# Side-chain preferences of a minibinder against plastocyanin

The starting design is a helical minibinder of 94 residues, modelled against a largely loop-built surface of plastocyanin from Methylococcaceae. All structures and binding effects described here are computed, and none has been measured.

Target sequence: MMSKNKILFLAANVLMMAAFACRAETIVVKGQGISFAPSVIKAQVGDIIAFKEMTGHFVDPVANLWPEGAEPMHSQMGADYNYEVKKEGLYVFKCPPHWGARMGAVMLVGNPADLSSTLDKYFSIAETEADAKPAKGLLKKFKETLAK

Starting binder: GLSIEEAYEANKKENKQAFKLYVELKKAKKEAGDEDDKLDDDDFFKNLFDFGKLFFREQFGIDEEQEEAYDEAIEKNKDLLDEMREEIKELFSQ

Predicted starting complex, target first:
């Protein structure tokens, strides 16, 4: 019977081959202090966002800063959590207990043709809706990455 | 779930760590002269308080004894957060 180490090694190789064949990536996001690392994310449809080191944290969408029809992120406090990316667009997610300290992230999925108008809409929502207010700085940080 | 002491201590530990990092963030923004996304201390403490209520509700039931434990945990957490509010006022007063 194969050892646990050989079984784990074989399973890891099969997973890597499957990701290579499907061009899907796993993008690790860590809860560090009162921040996500990274807090600006570029993903493609089919990718997995793997939340790690989530002690004291969990993940929810910021209301109205989410692509229409995309499934929400909802994790349990402190749990590792995987989100499968199924829809192009611009996403803003938060850690609710630390949202007042700006614990959140902006994720761009794919190359949506309406990115500029969506970003303007999200800034408008962040100016007018109390729950979205902390997203303003995150959106500015994301916008700065586009200027390059 | 957790006992009342365990739930309160877990929440307290997380709030103290968050507060320490929040103070460091405020200091860094003040030293950099960053005006673009001003921190609002009231939002920070409101988020911690609101989450604490949900966290304690998950740990405690609805019978009379557990409602008393819930109310006690809420009050202790409020007192802790109020102390932090006073501390941050002192740290950033001119």
């Amino acid at each position: 019977m194969m050892s646990k180490n050989k079984i784990l090694f074989l399973a890891a190789n099969v997973l890597m081959m499957a990701a290579f064949a499907c061009r899907a990536e796993t993008i690790v996001v860590k809860g560090q202090g009162i921040s996500f690392a990274p807090s600006v994310i570029k993903a493609q449809v089919g990718d997995i966002i793997a939340f790690k080191e989530m002690t004291g944290h969990f993940v929810d969408p910021v209301a109205n800063l989410w692509p229409e029809g995309a499934e929400p992120m909802h994790s349990q406090m402190g749990a590792d959590y995987n989100y499968e990316v199924k829809k192009e667009g611009l996403y803003v997610f938060k850690c609710p207990p630390h949202w007042g300290a700006r614990m959140g992230a902006v994720m761009l999925v794919g190359n949506p043709a309406d990115l500029s108008s969506t970003l303007d809409k999200y800034f408008s929502i962040a100016e007018t809706e109390a729950d979205a207010k902390p997203a303003k700085g995150l959106l500015k940080k994301f916008k700065e990455t586009l200027a390059k | 779930g957790l006992s009342i002491e365990e739930a309160y201590e877990a929440n307290k530990k997380e709030n103290k760590q968050a507060f320490k990092l929040y103070v460091e963030l405020k200091k860094a923004k003040k030293e950099a002269g960053d005006e673009d996304d001003k921190l609002d201390d009231d939002d920070f403490f409101k988020n911690l308080f609101d989450f604490g209520k949900l966290f304690f509700r998950e740990q405690f039931g609805i019978d009379e004894e557990q409602e008393e434990a819930y109310d006690e945990a809420i009050e202790k957490n409020k007192d802790l957060l109020d102390e932090m509010r006073e501390e941050i006022k002192e740290l950033f007063s001119q």

On the binder's first helix, Glu14 rests against target Gly56, Leu21 against target Gly33 and Ile34, and Tyr22 against target Ala101. In the following loop, Asp37 forms a salt bridge and Lys38 a backbone hydrogen bond with target Arg102, while binder Asp40 and Asp43 pair with target Lys133. On the second helix, Phe44 meets target Ala101, Asn47 hydrogen-bonds to the backbone of target Gly100, Leu48 meets target Pro97, and Phe51 covers target Phe58, Met77 and Pro97.

Each variant edits the current lead, the best binder up to that point.

## 1. Position 14

The first variant changes glutamate 14, which lies against target Gly56, to arginine. The calculation strongly disfavors it and finds no reliable binding pose. A longer, oppositely charged side chain may fit poorly against this target loop.

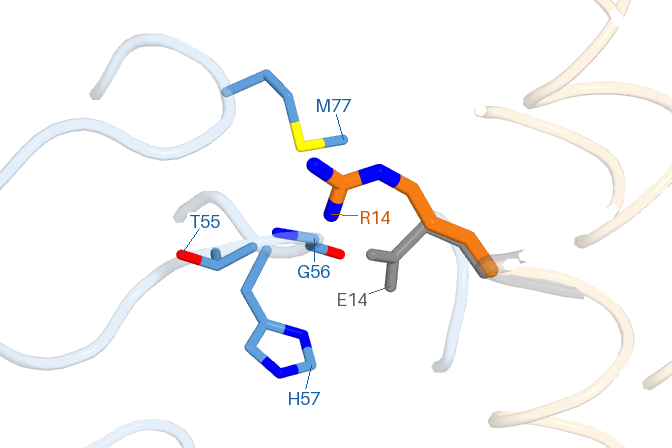
Glutamate 14 (gray) to arginine (orange), overlaid on the earlier pose beside target Thr55, Gly56 and His57 (blue). Here and below, any dashes link polar atoms that lie close in one sampled model; some don't hold up in repeat predictions, and the text doesn't count them.

## 2. Positions 18, 25 and 37

The edits are alanine 18 to isoleucine, leucine 25 to methionine and aspartate 37 to glutamate. Ala18 grazes target Ile34 and His98, Leu25 grazes target Ala101, and Asp37 pairs with target Arg102. The combination is predicted to be deleterious, and its placement is uncertain. Crowding or altered salt-bridge geometry could be responsible.

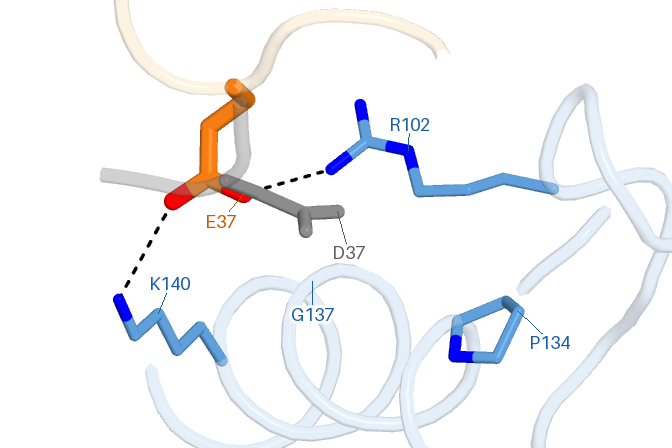
Aspartate 37 to glutamate, with target Arg102, Pro134 and Lys140.

## 3. Position 37

Aspartate 37, the loop partner of target Arg102, is changed to glycine. This edit is predicted to be strongly deleterious, leaving no dependable pose. Glycine removes the charge and may also loosen the binder's loop.

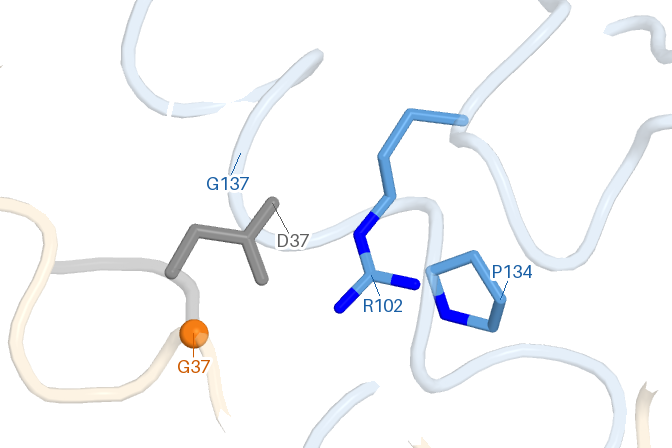
Aspartate 37 to glycine, overlaid on the earlier pose near target Arg102, Pro134 and Gly137.

## 4. Positions 51 and 59

Phenylalanine 51 to tyrosine is paired with glutamine 59 to lysine. Phe51 covers target Phe58, Met77 and Pro97, whereas Gln59, in a loop, has no stable contact. The calculation favors this variant, which becomes the current lead.

Tyr51 lies on target Phe58, Pro96 and Pro97, and Lys59 brushes target Met77. Binder Leu25 settles against target Ala101, and Asn47 trades its hydrogen bond for contact with target Pro97. Aromatic rings stack well on proline, so tyrosine plausibly helps, although the two edits are not separated.

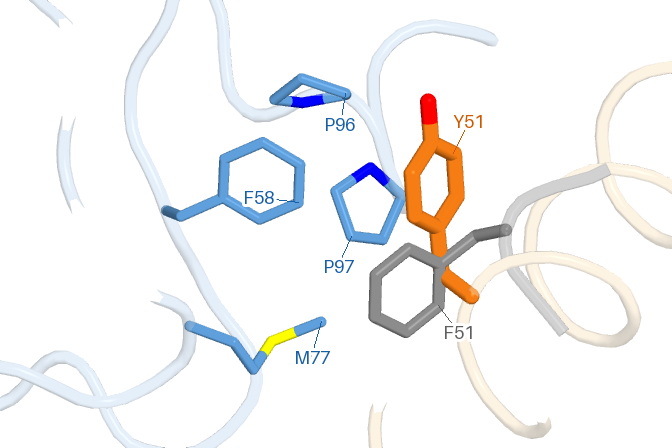
Phenylalanine 51 to tyrosine, with target Phe58, Met77, Pro96 and Pro97.

## 5. Positions 17 and 51

This variant changes glutamine 17, which grazes target Gly33, to tyrosine, and tyrosine 51, on target Phe58, Pro96 and Pro97, to lysine. It is strongly disfavored by the calculation and cannot be placed reliably. A charge replacing a ring on that nonpolar patch is a likely cause, though Tyr17 may contribute.

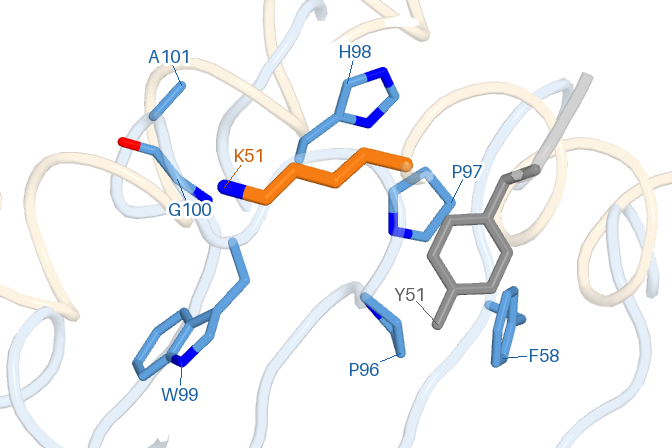
Tyrosine 51 to lysine, overlaid on the earlier pose with target Phe58, Pro96 and Pro97.

## 6. Positions 47, 51 and 55

The second helix receives asparagine 47 to aspartate, tyrosine 51 to methionine and phenylalanine 55 to leucine. Asn47 contacts target Pro97, Tyr51 covers target Phe58 and both prolines, and Phe55 just reaches target Met77. The predicted effect is strongly deleterious, with no well-defined pose. Losing two rings while adding a charge probably weakens nonpolar packing.

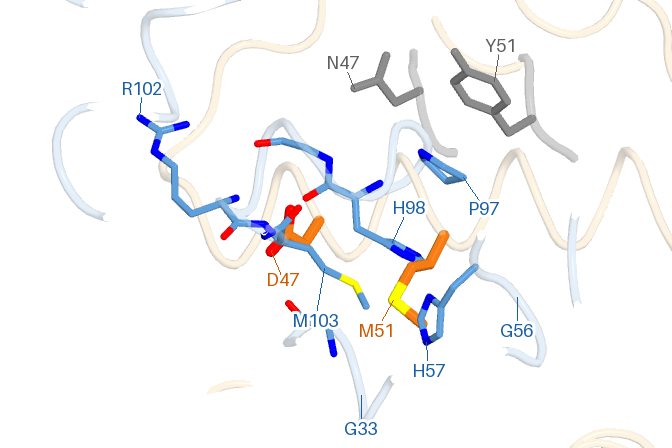
Tyrosine 51 to methionine and asparagine 47 to aspartate, overlaid on the earlier pose with target His57, Pro97 and His98.

## 7. Positions 14, 21 and 58

Here the edits are glutamate 14 to glutamine, leucine 21 to lysine and glutamate 58 to glutamine. In the current lead, Glu14 contacts target Thr55, Leu21 contacts target Gly33 and Ile34, and Glu58, in a loop, skims target Gln76. Strongly favored by the calculation, the variant becomes the current lead.

Gln14 lies against target Ile34 and hydrogen-bonds to target His57 and the Thr55 backbone. Lys21 meets target Ala101 and hydrogen-bonds to its backbone, while Gln58 has no lasting contact. Binder Gln17, Leu25 and Phe44 gain contacts with target Ile34, Arg102 and Gly100, respectively. Binder Tyr22 leaves target Ala101, and Asp37 and Lys38 release target Arg102. The new hydrogen bonds may outweigh these losses, since glutamine and lysine supply donors that the old side chains lack, but no edit can be credited alone.

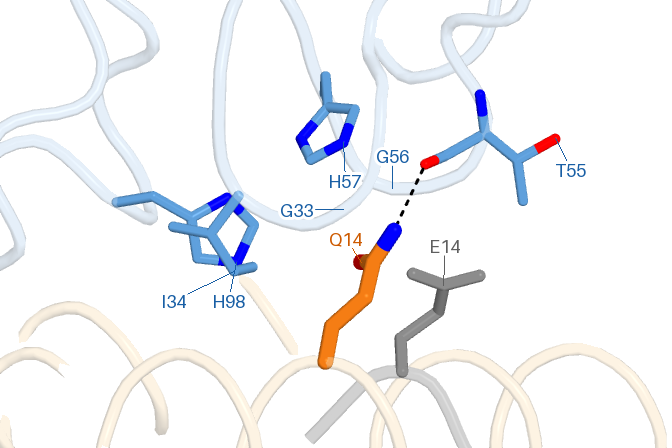
Glutamate 14 to glutamine, with target Ile34, Thr55, His57 and His98.

## 8. Positions 22 and 51

Tyrosine 22, marginally touching target Gly100, is changed to leucine, and tyrosine 51, over target Phe58, Pro96 and Pro97, to threonine. The pair is predicted to be strongly deleterious. Leu22 keeps its marginal contact, but Thr51 retains only target Pro97, and binder Phe55 loses target Met77. Threonine appears too small to span the patch.

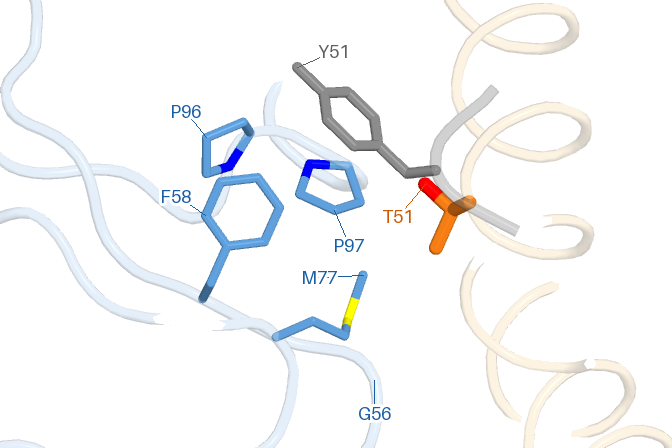
Tyrosine 51 to threonine, with target Phe58, Met77, Pro96 and Pro97.

## 9. Positions 10, 51 and 55

Alanine 10 to valine accompanies tyrosine 51 to glutamine and phenylalanine 55 to tyrosine. Ala10 grazes target Thr55, Tyr51 covers target Phe58 and the prolines, and Phe55 now rests on target Thr55, Gly56 and Met77. The calculation strongly disfavors the set.

Val10 remains peripheral, Gln51 misses target Phe58, and Tyr55 keeps only target Met77. Binder Gln14 exchanges target Ile34 and His57 for Gly56, and binder Leu54 loses target Met77. New loop links to target Arg102 and Lys136 apparently cannot compensate for the reduced packing.

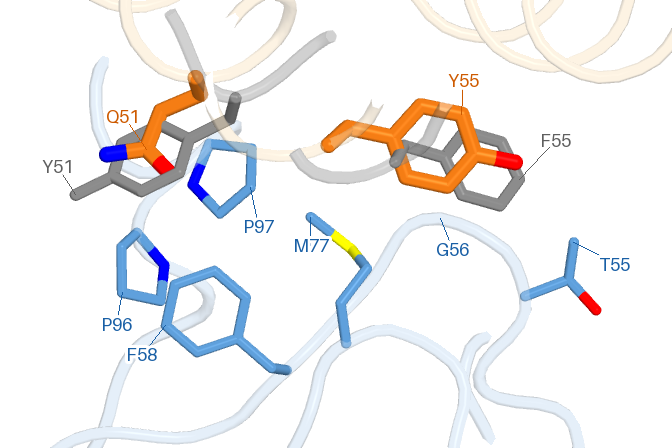
Tyrosine 51 to glutamine and phenylalanine 55 to tyrosine, with target Thr55, Phe58, Met77 and Pro97.

## 10. Positions 14, 25 and 44

The edits are glutamine 14 to tyrosine, leucine 25 to alanine and phenylalanine 44 to leucine. Gln14 bonds to target Thr55 and His57, Leu25 contacts target Ala101 and Arg102, and Phe44 covers target Gly100. Together they are predicted to be strongly deleterious, and no reliable pose emerges. Losing the amide and shrinking two nonpolar side chains could each contribute.

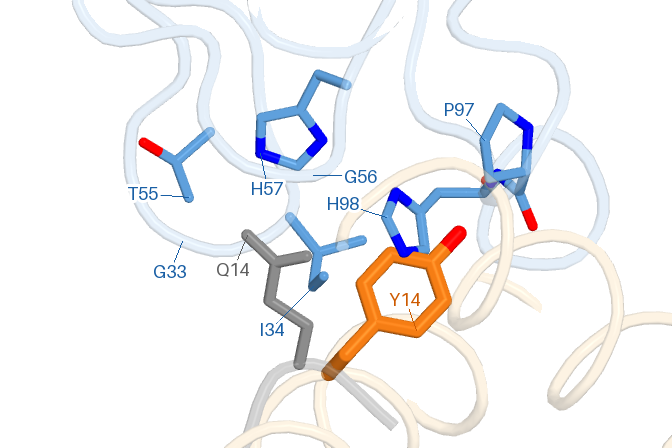
Glutamine 14 to tyrosine, overlaid on the earlier pose with target Ile34, Thr55 and His57.

## 11. Positions 14 and 47

Glutamine 14, bonded to target Thr55 and His57, is changed to histidine, and asparagine 47, at the edge of target Pro96 and Pro97, to valine. The calculation strongly disfavors this variant and leaves its placement unresolved. Histidine may not reproduce glutamine's bonding geometry, and valine is generally a poor fit in helices.

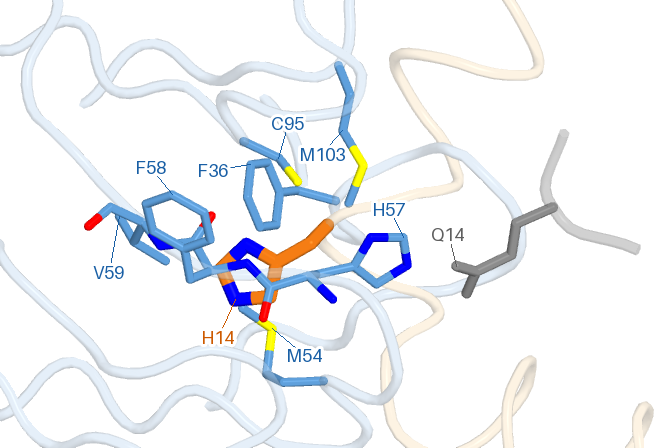
Glutamine 14 to histidine, overlaid on the earlier pose with target Met54, His57 and Phe58.

## 12. Positions 17, 18 and 55

This variant combines glutamine 17 to methionine, alanine 18 to glycine and phenylalanine 55 to tryptophan. Gln17 contacts target Ile34, Ala18 skims target Ile34, His98 and Ala101, and Phe55 covers target Thr55, Gly56 and Met77. The result is predicted to be strongly deleterious, without a trustworthy pose. Glycine may destabilize the first helix, or tryptophan may be too bulky.

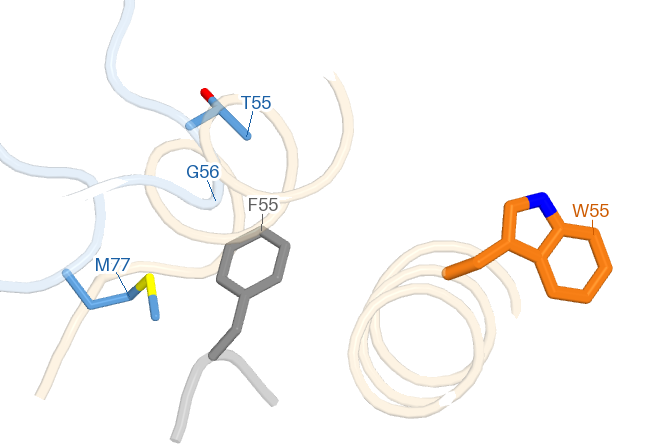
Phenylalanine 55 to tryptophan, overlaid on the earlier pose with target Thr55, Gly56 and Met77.

## 13. Positions 14 and 39

Glutamine 14 to histidine is now paired with leucine 39 to alanine. Gln14 engages target Ile34, Thr55 and His57, while Leu39, in the loop, brushes target Arg102. The pair is strongly disfavored by the calculation.

His14 instead contacts and hydrogen-bonds to target His98, and Ala39 has no stable partner. Binder Lys21 and Tyr22 gain target Ser35 and Gly100, but binder Gln17 and Leu54 lose target Ile34 and Met77. A bond to His98 seems a poor substitute for those that glutamine makes.

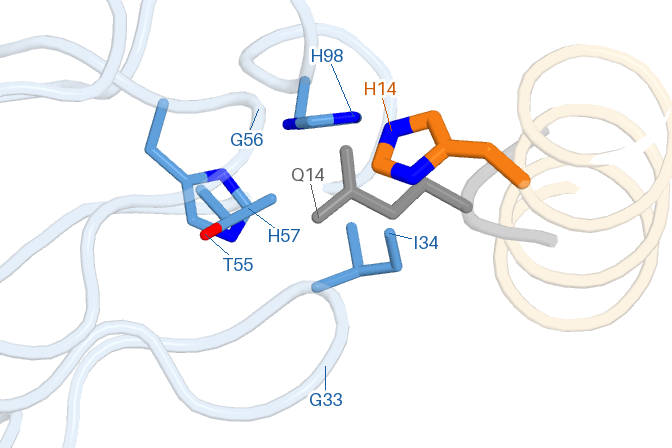
Glutamine 14 to histidine, with target Ile34, Thr55, His57 and His98.

## 14. Position 55

Phenylalanine 55, on target Thr55, Gly56 and Met77, is changed to tyrosine. The calculation disfavors the edit. Tyr55 touches the same residues, so the contacts do not explain the result, though partly burying a hydroxyl may be costly.

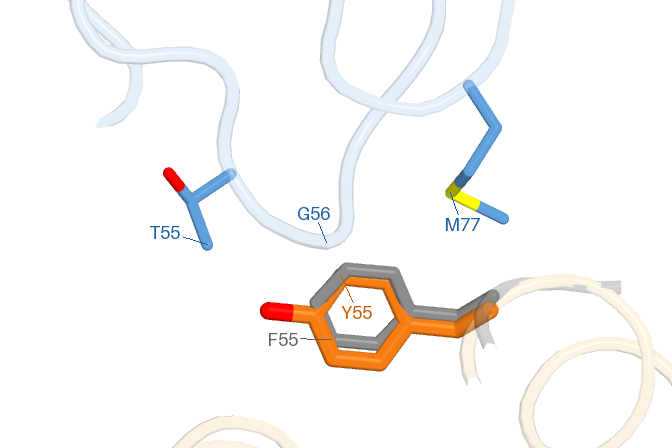
Phenylalanine 55 to tyrosine, with target Thr55, Gly56 and Met77.

## 15. Position 67

Glutamate 67, on the third helix and without a stable target contact, is changed to glutamine. The edit is predicted to be beneficial and joins the current lead. Gln67 has no stable contact either, so the interface offers no explanation.

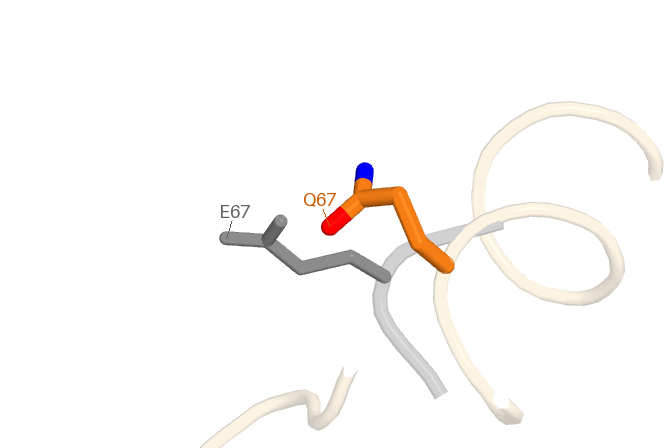
Glutamate 67 to glutamine, with no target residue near enough to draw.

## 16. Position 21

Lysine 21, which now lies against target Ile34 and Ala101, is returned to leucine. The reversal is predicted to be strongly deleterious. Leu21 keeps only target Ile34, although binder Ala18 gains target Ile34 and Tyr51 gains target Met77. This isolated edit suggests that lysine matters, perhaps because it can reach target Ala101.

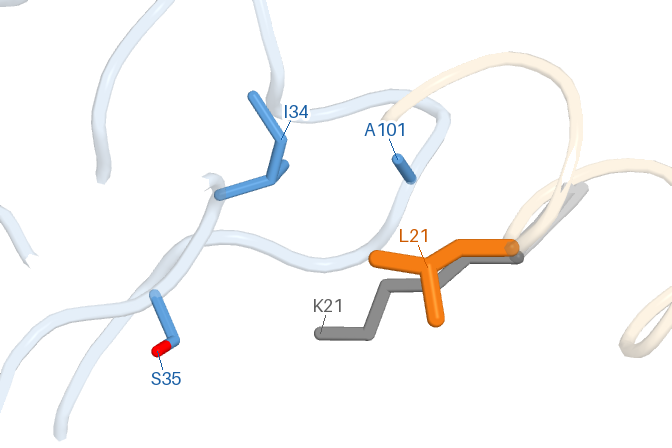
Lysine 21 to leucine, with target Ile34, Ser35 and Ala101.

## The resulting design and the target's preferences

The best design is variant 15, which the calculation strongly favors over the start. It carries Gln14, Lys21, Tyr51, Gln58, Lys59 and Gln67, and its interface is predicted with confidence.

Final binder: GLSIEEAYEANKKQNKQAFKKYVELKKAKKEAGDEDDKLDDDDFFKNLFDYGKLFFRQKFGIDEEQQEAYDEAIEKNKDLLDEMREEIKELFSQ

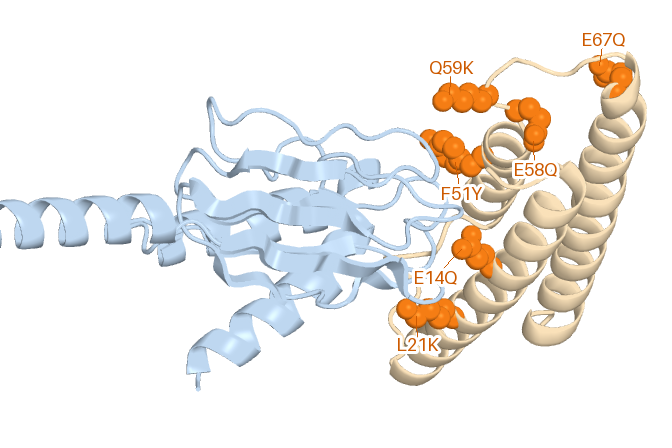
The final complex, with the target pale blue, the binder pale orange and side chains that differ from the start as orange spheres.

On the binder's first helix, the predictions favor long, flexible polar side chains. Glutamine at 14 bonds to target His57 and the Thr55 backbone while touching Ile34 and His98, and lysine at 21 spans target Ile34 and Ala101. On the second helix they favor aromatic rings: tyrosine at 51 over target Phe58, Pro96 and Pro97, and phenylalanine at 55 over target Thr55, Gly56 and Met77. Binder Gln17, Leu25, Phe44 and Leu54 add packing against target Ile34, Arg102, Gly100 and Met77, respectively. Binder Lys29 sits near target Arg102, a possible repulsion that remains untested.

Single edits argue against arginine at 14, leucine at 21, tyrosine at 55 and, in the starting design, glycine at 37. The predictions also disfavor rings at 14 and nonaromatic residues at 51, a consistent pattern, although it comes entirely from variants with several edits.